Recognition of MsrB by a nanobody

The surface this nanobody covers on peptide methionine sulfoxide reductase MsrB is made mostly of loops, with a few strand residues among them. It offers aromatic and sulfur-containing side chains alongside several arginines and an aspartate. All structures and binding effects described here are computed estimates, which only experiments could confirm.

Target sequence: MSTSDKISKSEDEWRRQLTPIQYDILRKRGTERPFSGAYHNHHVDGVYHCAGCGLDLFRSDAKFDSGCGWPSYFQPTASDRIIEKPDNSHGMVRTEVICRRCGGHLGHVFNDGPAPTGLRYCINSAAITFIPDPPAPKPE

Starting nanobody: QLQLVESGGGLVQAGGSMRLSCAASRNIADLPIGWHRQAPGKQRELVAKIVDGRTSYADSVKGRFTISRDNTKNTVYLQMNSLKVEDTAVYYCAAIDHRLMYRYWGQGTQVTVSS

This is the structural model for those sequences.
């Protein structure tokens, strides 16, 4: 995904588009309480999209139960959908995960995840929306 | 930062009991806490947790394991009864700081259940 595909809006435009919790997380880098969001215990086939811009970010087949209280994925749908940045806030070194298209804060990635990647993308539920896969076609 | 140190592991015969302890370096009364385990060649799995005063357990340990917390000692416990060979694993204590979206881990303690 090139720089020309990125979305830029004023903070007032984002406030009008997003719910208060979505804005706090996507634009102000907030974090929802663990175990409180819509997707930490969600097991439906489909795709999770950025709540700000709709970019597809994670598929259900990469989702796993981490026990950490946030929806967790071992990889994104493709490497070009997210940006990973160092985050030295709070006296810690973490890696922030950002939507490539709109720059929205999604969460963090850690090295305590499962095979095949060993990674855990720890994502705020309010930063994403879910679109279920269509039912499989029935044979004639 | 938060440090967690597990203890109480060791060798126990199937059907036996064991109690694990996890000492925290500071107050953890308001944090979600839990125990995880990792058997050889397997992925680490959540075993038990306390969130907002509510306990929950993996199906494989329900009725046999009990998680508890002593906030005056900053210590978390896992009481394991009716142990099975398949409970053999390294057991890890974890605590979650929601402000940091971060999970602190202990170093782990080995539990080996022999038949």
């Amino acid at each position: 995904m090139s720089t020309s595909d990125k979305i830029s809006k004023s903070e007032d435009e984002w406030r009008r588009q997003l719910t208060p919790i979505q804005y706090d997380i996507l634009r102000k880098r907030g974090t929802e309480r663990p175990f409180s969001g819509a997707y930490h215990n969600h097991h439906v086939d489909g795709v999770y999209h950025c709540a700000g811009c709709g970019l597809d970010l994670f598929r259900s087949d990469a989702k796993f139960d981490s026990g950490c209280g946030w929806p967790s994925y071992f990889q994104p749908t493709a490497s070009d959908r997210i940006i990973e940045k160092p985050d030295n806030s709070h006296g810690m070194v973490r890696t922030e995960v950002i939507c490539r298209r709109c720059g929205g804060h999604l969460g963090h990635v850690f090295n305590d995840g499962p095979a095949p990647t060993g990674l855990r993308y720890c994502i705020n539920s309010a930063a994403i929306t879910f679109i279920p896969d269509p039912p499989a076609p029935k044979p004639e | 930062q938060l440090q967690l140190v597990e203890s109480g592991g060791g060798l126990v015969q199937a059907g036996g009991s064991m109690r694990l302890s996890c000492a925290a370096s500071r107050n953890i009364a308001d944090l979600p806490i839990g125990w995880h385990r990792q058997a050889p060649g397997k992925q680490r799995e959540l075993v038990a947790k306390i969130v907002d005063g509510r306990t929950s357990y993996a199906d494989s340990v329900k009725g046999r394991f009990t998680i508890s917390r002593d906030n005056t000692k900053n210590t978390v416990y896992l009481q394991m009864n009716s142990l099975k060979v398949e409970d053999t694993a390294v057991y890890y204590c974890a605590a979650i700081d929601h402000r940091l979206m971060y999970r602190y881990w202990g170093q782990g303690t080995q539990v080996t259940v022999s038949s």

Residues are numbered sequentially along each chain, not by an antibody scheme. The binder's third complementarity-determining loop, CDR3, makes most of the contacts, lying against target residues that include Pro34, Cys68, Trp70 and Met92. CDR1 and CDR2 meet target Phe35, while the framework reaches the target loop from Asp112 to Ala115. Each step mutates the working design, meaning the best so far.

Step 1. H98Y changes a CDR3 histidine that rests against target Pro34 and Trp70. Predicted binding is about the same, and the starting sequence remains the working design. Tyrosine touches the same two residues, suggesting that either flat ring serves here.

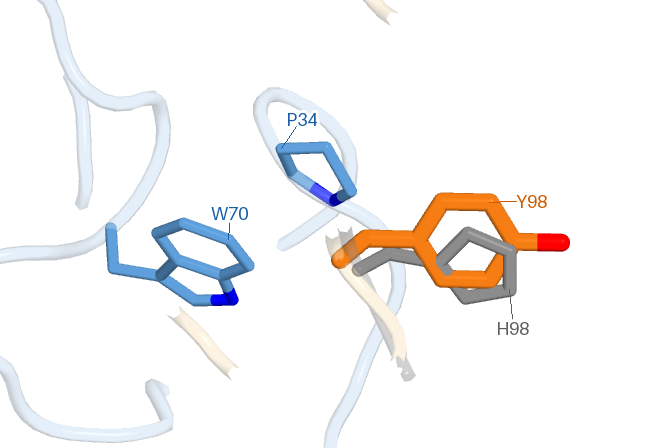
H98Y beside target Pro34 and Trp70, with the old side chain gray, the new one orange and the target's residues blue. The close-ups each come from a single predicted structure, whose polar contacts are dashed; the text goes by what most predictions agree on, which may be fewer bonds.

Step 2. H98Y is combined with V51D and Y102H. Binder Val51, in CDR2, touches target Phe35, and binder Tyr102, in CDR3, lies against target Met92, Arg94 and Phe110. The variant is less likely to bind, by the model, and is dropped. No reliable bound arrangement emerges. Placing a carboxylate against a phenyl ring may be costly, but the mutations' effects cannot be separated.

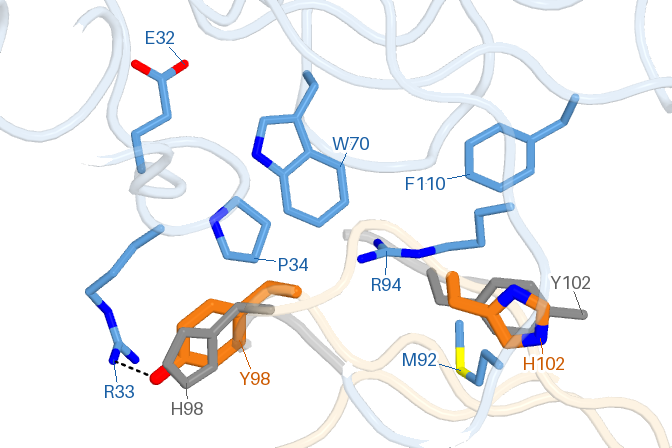
H98Y and Y102H with target Pro34, Trp70, Met92, Arg94 and Phe110.

Step 3. I96M, H98F and M101Q alter CDR3. Besides the histidine, they replace Ile96, which touches target Pro34, Phe35, Cys68 and Trp70, and Met101, which sits among target Thr31, Trp70, Gly107, Cys122 and Asn124. The model finds binding less likely, so the working design stands. The variant cannot be placed with confidence. One possible cause is that glutamine's amide would give up water to occupy methionine's partly nonpolar site.

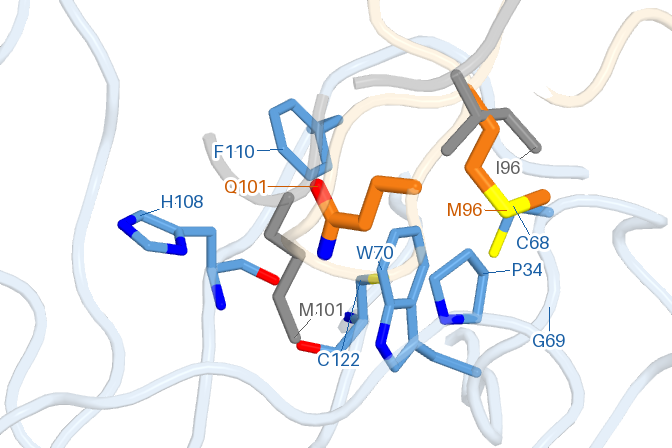
M101Q and I96M, laid onto the working design's pose, with target Pro34, Cys68, Trp70, Phe110 and Cys122.

Step 4. H98Y is paired with R103M. Binder Arg103, in CDR3, touches target Cys68, hydrogen-bonds to the backbone of Ser66 and forms a salt bridge with Asp112, while lying near the target's Arg120. The pair is predicted to bind more tightly and becomes the working design. Met103 keeps only the Cys68 contact. Elsewhere, binder His36 gains target Gly67 and binder Tyr102 loses target Arg94. Since H98Y alone made little difference, R103M is the probable cause: relieving repulsion between two arginines may outweigh the lost polar bonds.

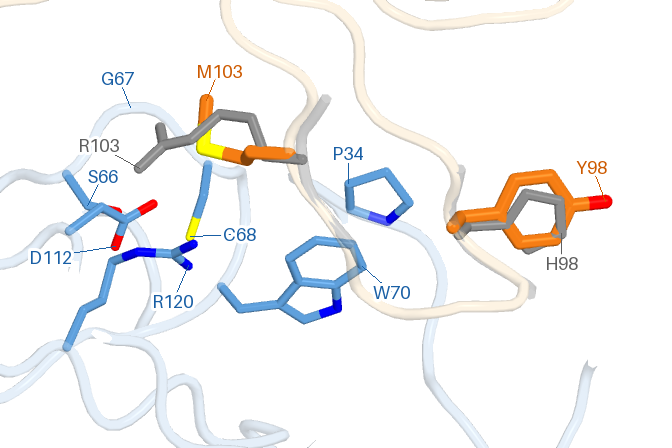
R103M and H98Y with target Pro34, Ser66, Cys68, Trp70, Asp112 and Arg120.

Step 5. A29S changes a CDR1 alanine with no lasting target contact, and I96V shortens the isoleucine lying against target Pro34, Phe35, Cys68 and Trp70. Modelled binding hardly moves, and neither mutation is kept. Binder Ser29 is also unengaged, and Val96 reaches only target Cys68. Binder Pro32, Leu100 and Met101 gain contacts while His36 and Asp52 lose them, so the changes may roughly cancel.

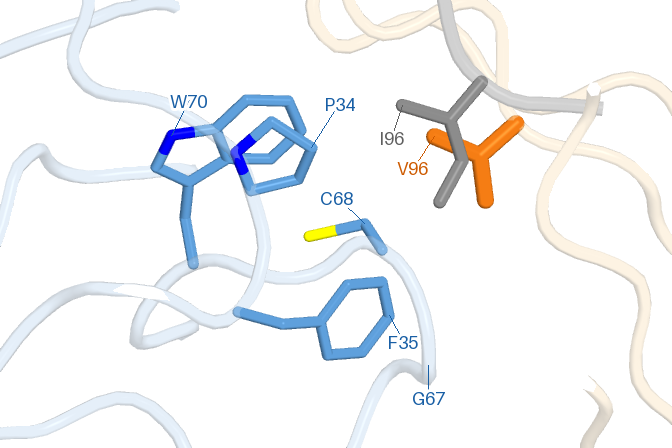
I96V with target Pro34, Phe35, Cys68 and Trp70.

Step 6. P32A and I33M in CDR1 accompany M103R. Binder Pro32 grazes target Pro34 and Phe35, binder Ile33 has no persistent partner, and Met103 touches target Cys68. By the model, this variant is far less likely to bind, and it is discarded. Its position on the target is uncertain. Restoring a positive charge near target Arg120 is a plausible cause, though the other mutations could also reshape CDR1.

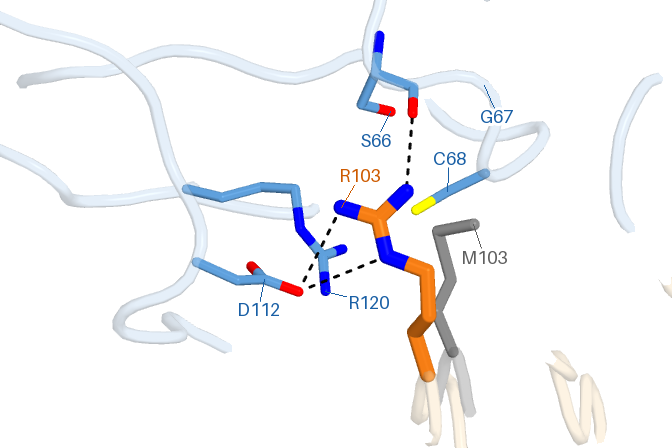
M103R with target Ser66, Cys68, Asp112 and Arg120.

Step 7. K49L, D52Q and M101Y come together. In CDR2, Lys49 leans on target Phe35 and Asp52 forms a salt bridge with target Arg33, while CDR3's Met101 occupies its site by target Trp70 and Cys122. Binding becomes much less likely in the model, and the working design is unchanged. There is no dependable structure to inspect. A rigid tyrosine may not fit where methionine bends, and losing the salt bridge could add to the cost.

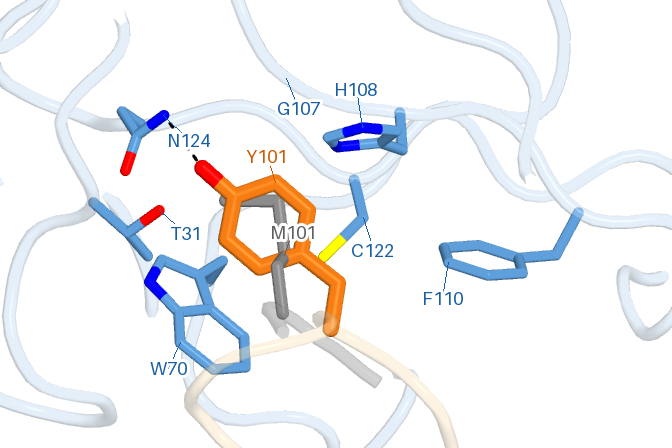
M101Y with target Thr31, Trp70, Gly107, Cys122 and Asn124.

Step 8. D97I and L100F both lie in CDR3. Asp97 only brushes target Trp70, whereas Leu100 touches target His90 and Met92 and hydrogen-bonds through its backbone to target Arg94. The variant is predicted to bind more weakly and is set aside. Phe100 preserves those contacts and adds packing against target Arg94. Binder Ile97 finds no stable partner, and neighboring Ile96 loses target Pro34. The contacts do not clearly explain the decline, although a hydrophobic residue at 97 may suit the loop poorly.

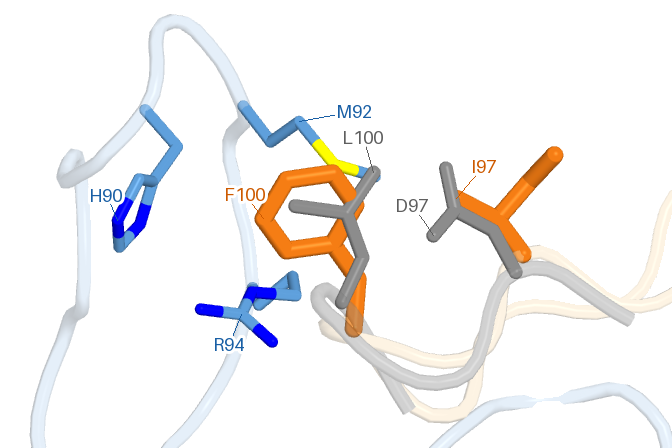
L100F and D97I with target His90, Met92 and Arg94.

Step 9. L100E and Y102W replace the same leucine and the binder tyrosine now touching target Met92 and Phe110. Weaker binding is predicted, so both are left behind. Glu100 adds a hydrogen bond to target His90 and a salt bridge to target Arg94, which Trp102 also reaches. However, binder Met101 loses target Asn124, and framework Trp105 loses its hydrogen bond to target Asp112. The new bonds may not repay these losses and the cost of stripping water from a charge.

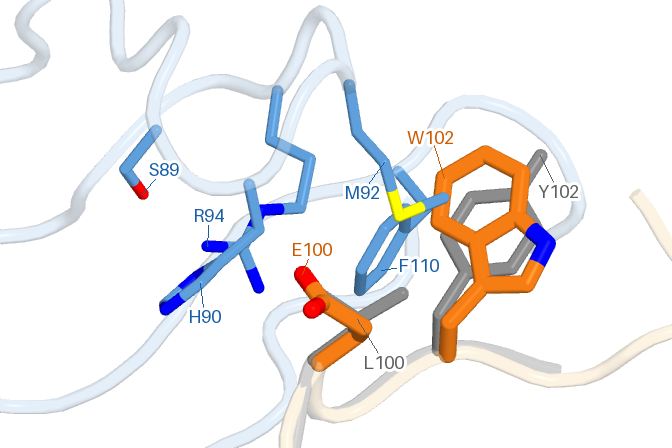
L100E and Y102W with target His90, Met92, Arg94 and Phe110.

Step 10. I96V, D97E and Y102H revisit three CDR3 residues: the isoleucine by target Cys68 and Trp70, the aspartate grazing that tryptophan, and the tyrosine on target Met92 and Phe110. Together they are predicted to bind more tightly, and all are carried forward. Val96 touches target Cys68 and Trp70, His102 keeps only target Met92, and Glu97 makes no sustained contact. Binder Pro32 and Leu100 gain packing on target Phe35 and Arg94, respectively, and framework Gln43 hydrogen-bonds to the backbone of target Ala115. Smaller side chains at 96 and 102 may let the binder settle better, but no single mutation can be credited.

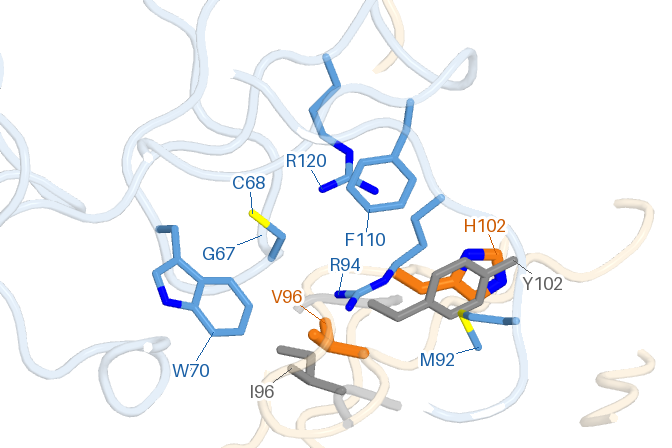
I96V and Y102H with target Cys68, Trp70, Met92, Arg94 and Phe110.

Step 11. M103R alone replaces the methionine now lying against target Cys68 and Arg120. The result is predicted to bind far more weakly, and methionine stays. Arginine recovers its bonds to target Ser66 and Asp112 but again approaches target Arg120, and framework Arg44 loses a hydrogen bond to the Asp112 backbone. This isolated change supports the inference that the neighboring positive charge costs more than the salt bridge supplies.

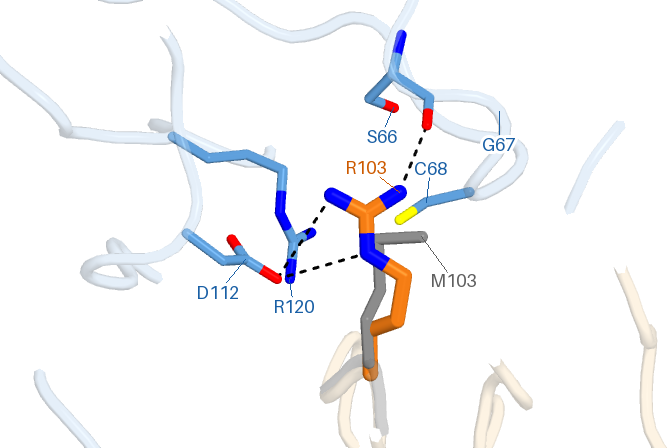
M103R beside target Ser66, Gly67, Cys68, Asp112 and Arg120.

Step 12. V96M lengthens the binder side chain touching target Cys68 and Trp70. Computed binding is much weaker, so valine is retained. Methionine meets the same partners, while binder Leu100 loses its packing on target Arg94. So small a contact change hardly explains the drop. The site may prefer compact, beta-branched residues such as valine and isoleucine.

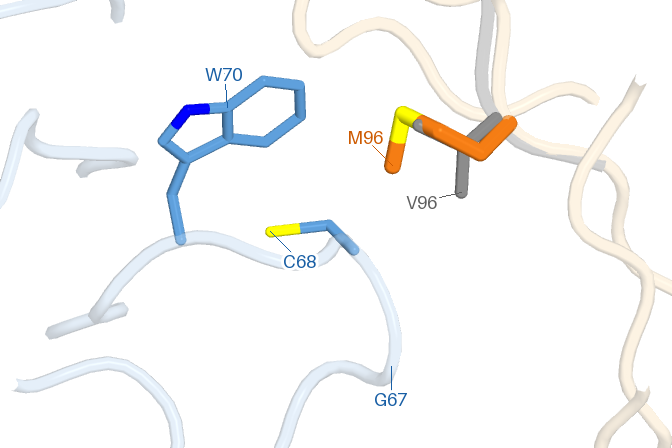
V96M with target Gly67, Cys68 and Trp70.

Step 13. V51W, Y98F and R99K are made together. Binder Val51 touches target Phe35, and Tyr98 touches target Pro34. Arg99, in CDR3, hydrogen-bonds to the backbone of target Thr31 and sits near target Arg33. This variant is expected to bind more weakly and is not adopted. Trp51 adds target Pro34 and Phe98 keeps it, but Lys99 merely skims target Thr31 and Arg94. Keeping a positive charge while losing the hydrogen bond may contribute, as may tryptophan's bulk.

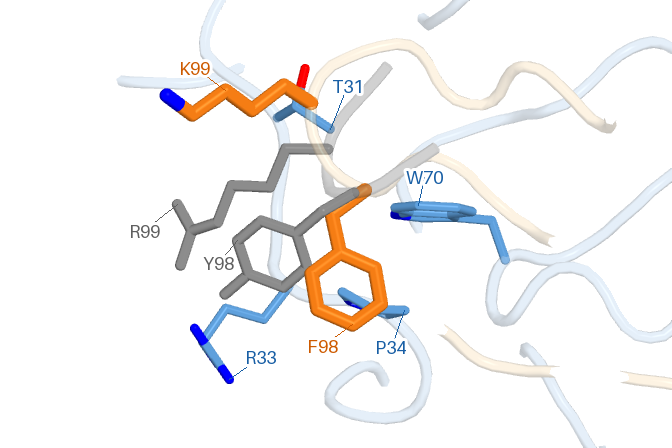
R99K and Y98F with target Thr31, Arg33, Pro34 and Trp70.

Step 14. R99P replaces that same binder arginine beside target Thr31 and Arg33. Tighter binding is predicted, making this the working design. Proline rests against target Thr31 and His90. Binder Tyr98 gains packing on target Thr31 and Glu32 and a hydrogen bond to the Thr31 backbone, although framework Trp105 loses packing on target Asp112. Proline probably helps by removing charge repulsion, and it may also hold the loop in a suitable shape.

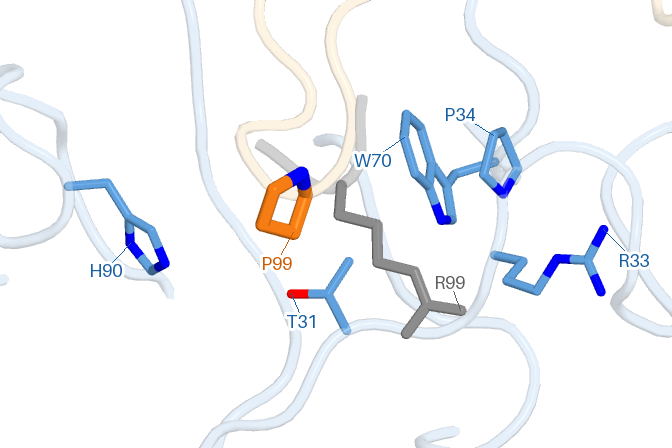
R99P with target Thr31, Arg33, Pro34, Trp70 and His90.

Step 15. L100Q and M103I change the binder leucine on target His90, Met92 and Arg94 and the methionine on target Cys68 and Arg120. The prediction is essentially unchanged, and the working design stands. Gln100 loses packing on target Arg94 but keeps its backbone hydrogen bond and other contacts, while Ile103 retains both partners. These positions appear to allow some variety among uncharged side chains.

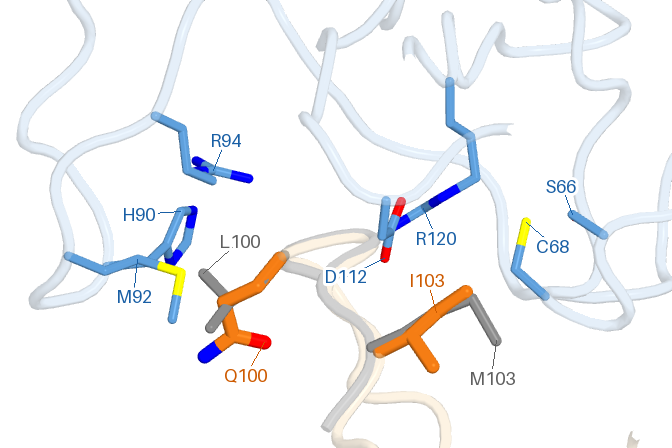
L100Q and M103I with target Cys68, His90, Met92, Arg94 and Arg120.

The best design comes from step 14 and carries I96V, D97E, H98Y, R99P, Y102H and R103M, all in CDR3. It is predicted to bind far more tightly than the starting nanobody, though confidence in its modelled interface is only moderate.

Final nanobody: QLQLVESGGGLVQAGGSMRLSCAASRNIADLPIGWHRQAPGKQRELVAKIVDGRTSYADSVKGRFTISRDNTKNTVYLQMNSLKVEDTAVYYCAAVEYPLMHMYWGQGTQVTVSS

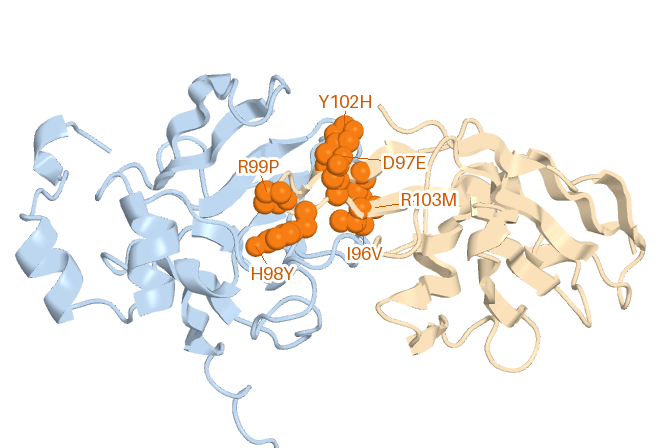
The whole final complex, with the target pale blue, the binder pale orange and side chains that differ from the start as orange spheres.

The predictions favor a binder whose CDR3 presents uncharged side chains to MsrB. They point to a compact, branched residue at binder position 96 against target Cys68 and Trp70, and to tyrosine and proline at 98 and 99 beside target Thr31. Leucine or glutamine serves at 100, where the backbone bonds to target Arg94, and histidine suffices at 102. Methionine at 101 has many partners and seems worth keeping, although it was replaced only alongside other mutations. Position 103 suits methionine or isoleucine. Binder Pro32, Lys49 and Val51 support the loop by meeting target Phe35, while framework hydrogen bonds reach target Asp112 and Ala115. The predictions argue against positive charge near target Arg120 or Arg33, against a long side chain at 96 and, less certainly, against adding bulk or charge simply to gain contacts.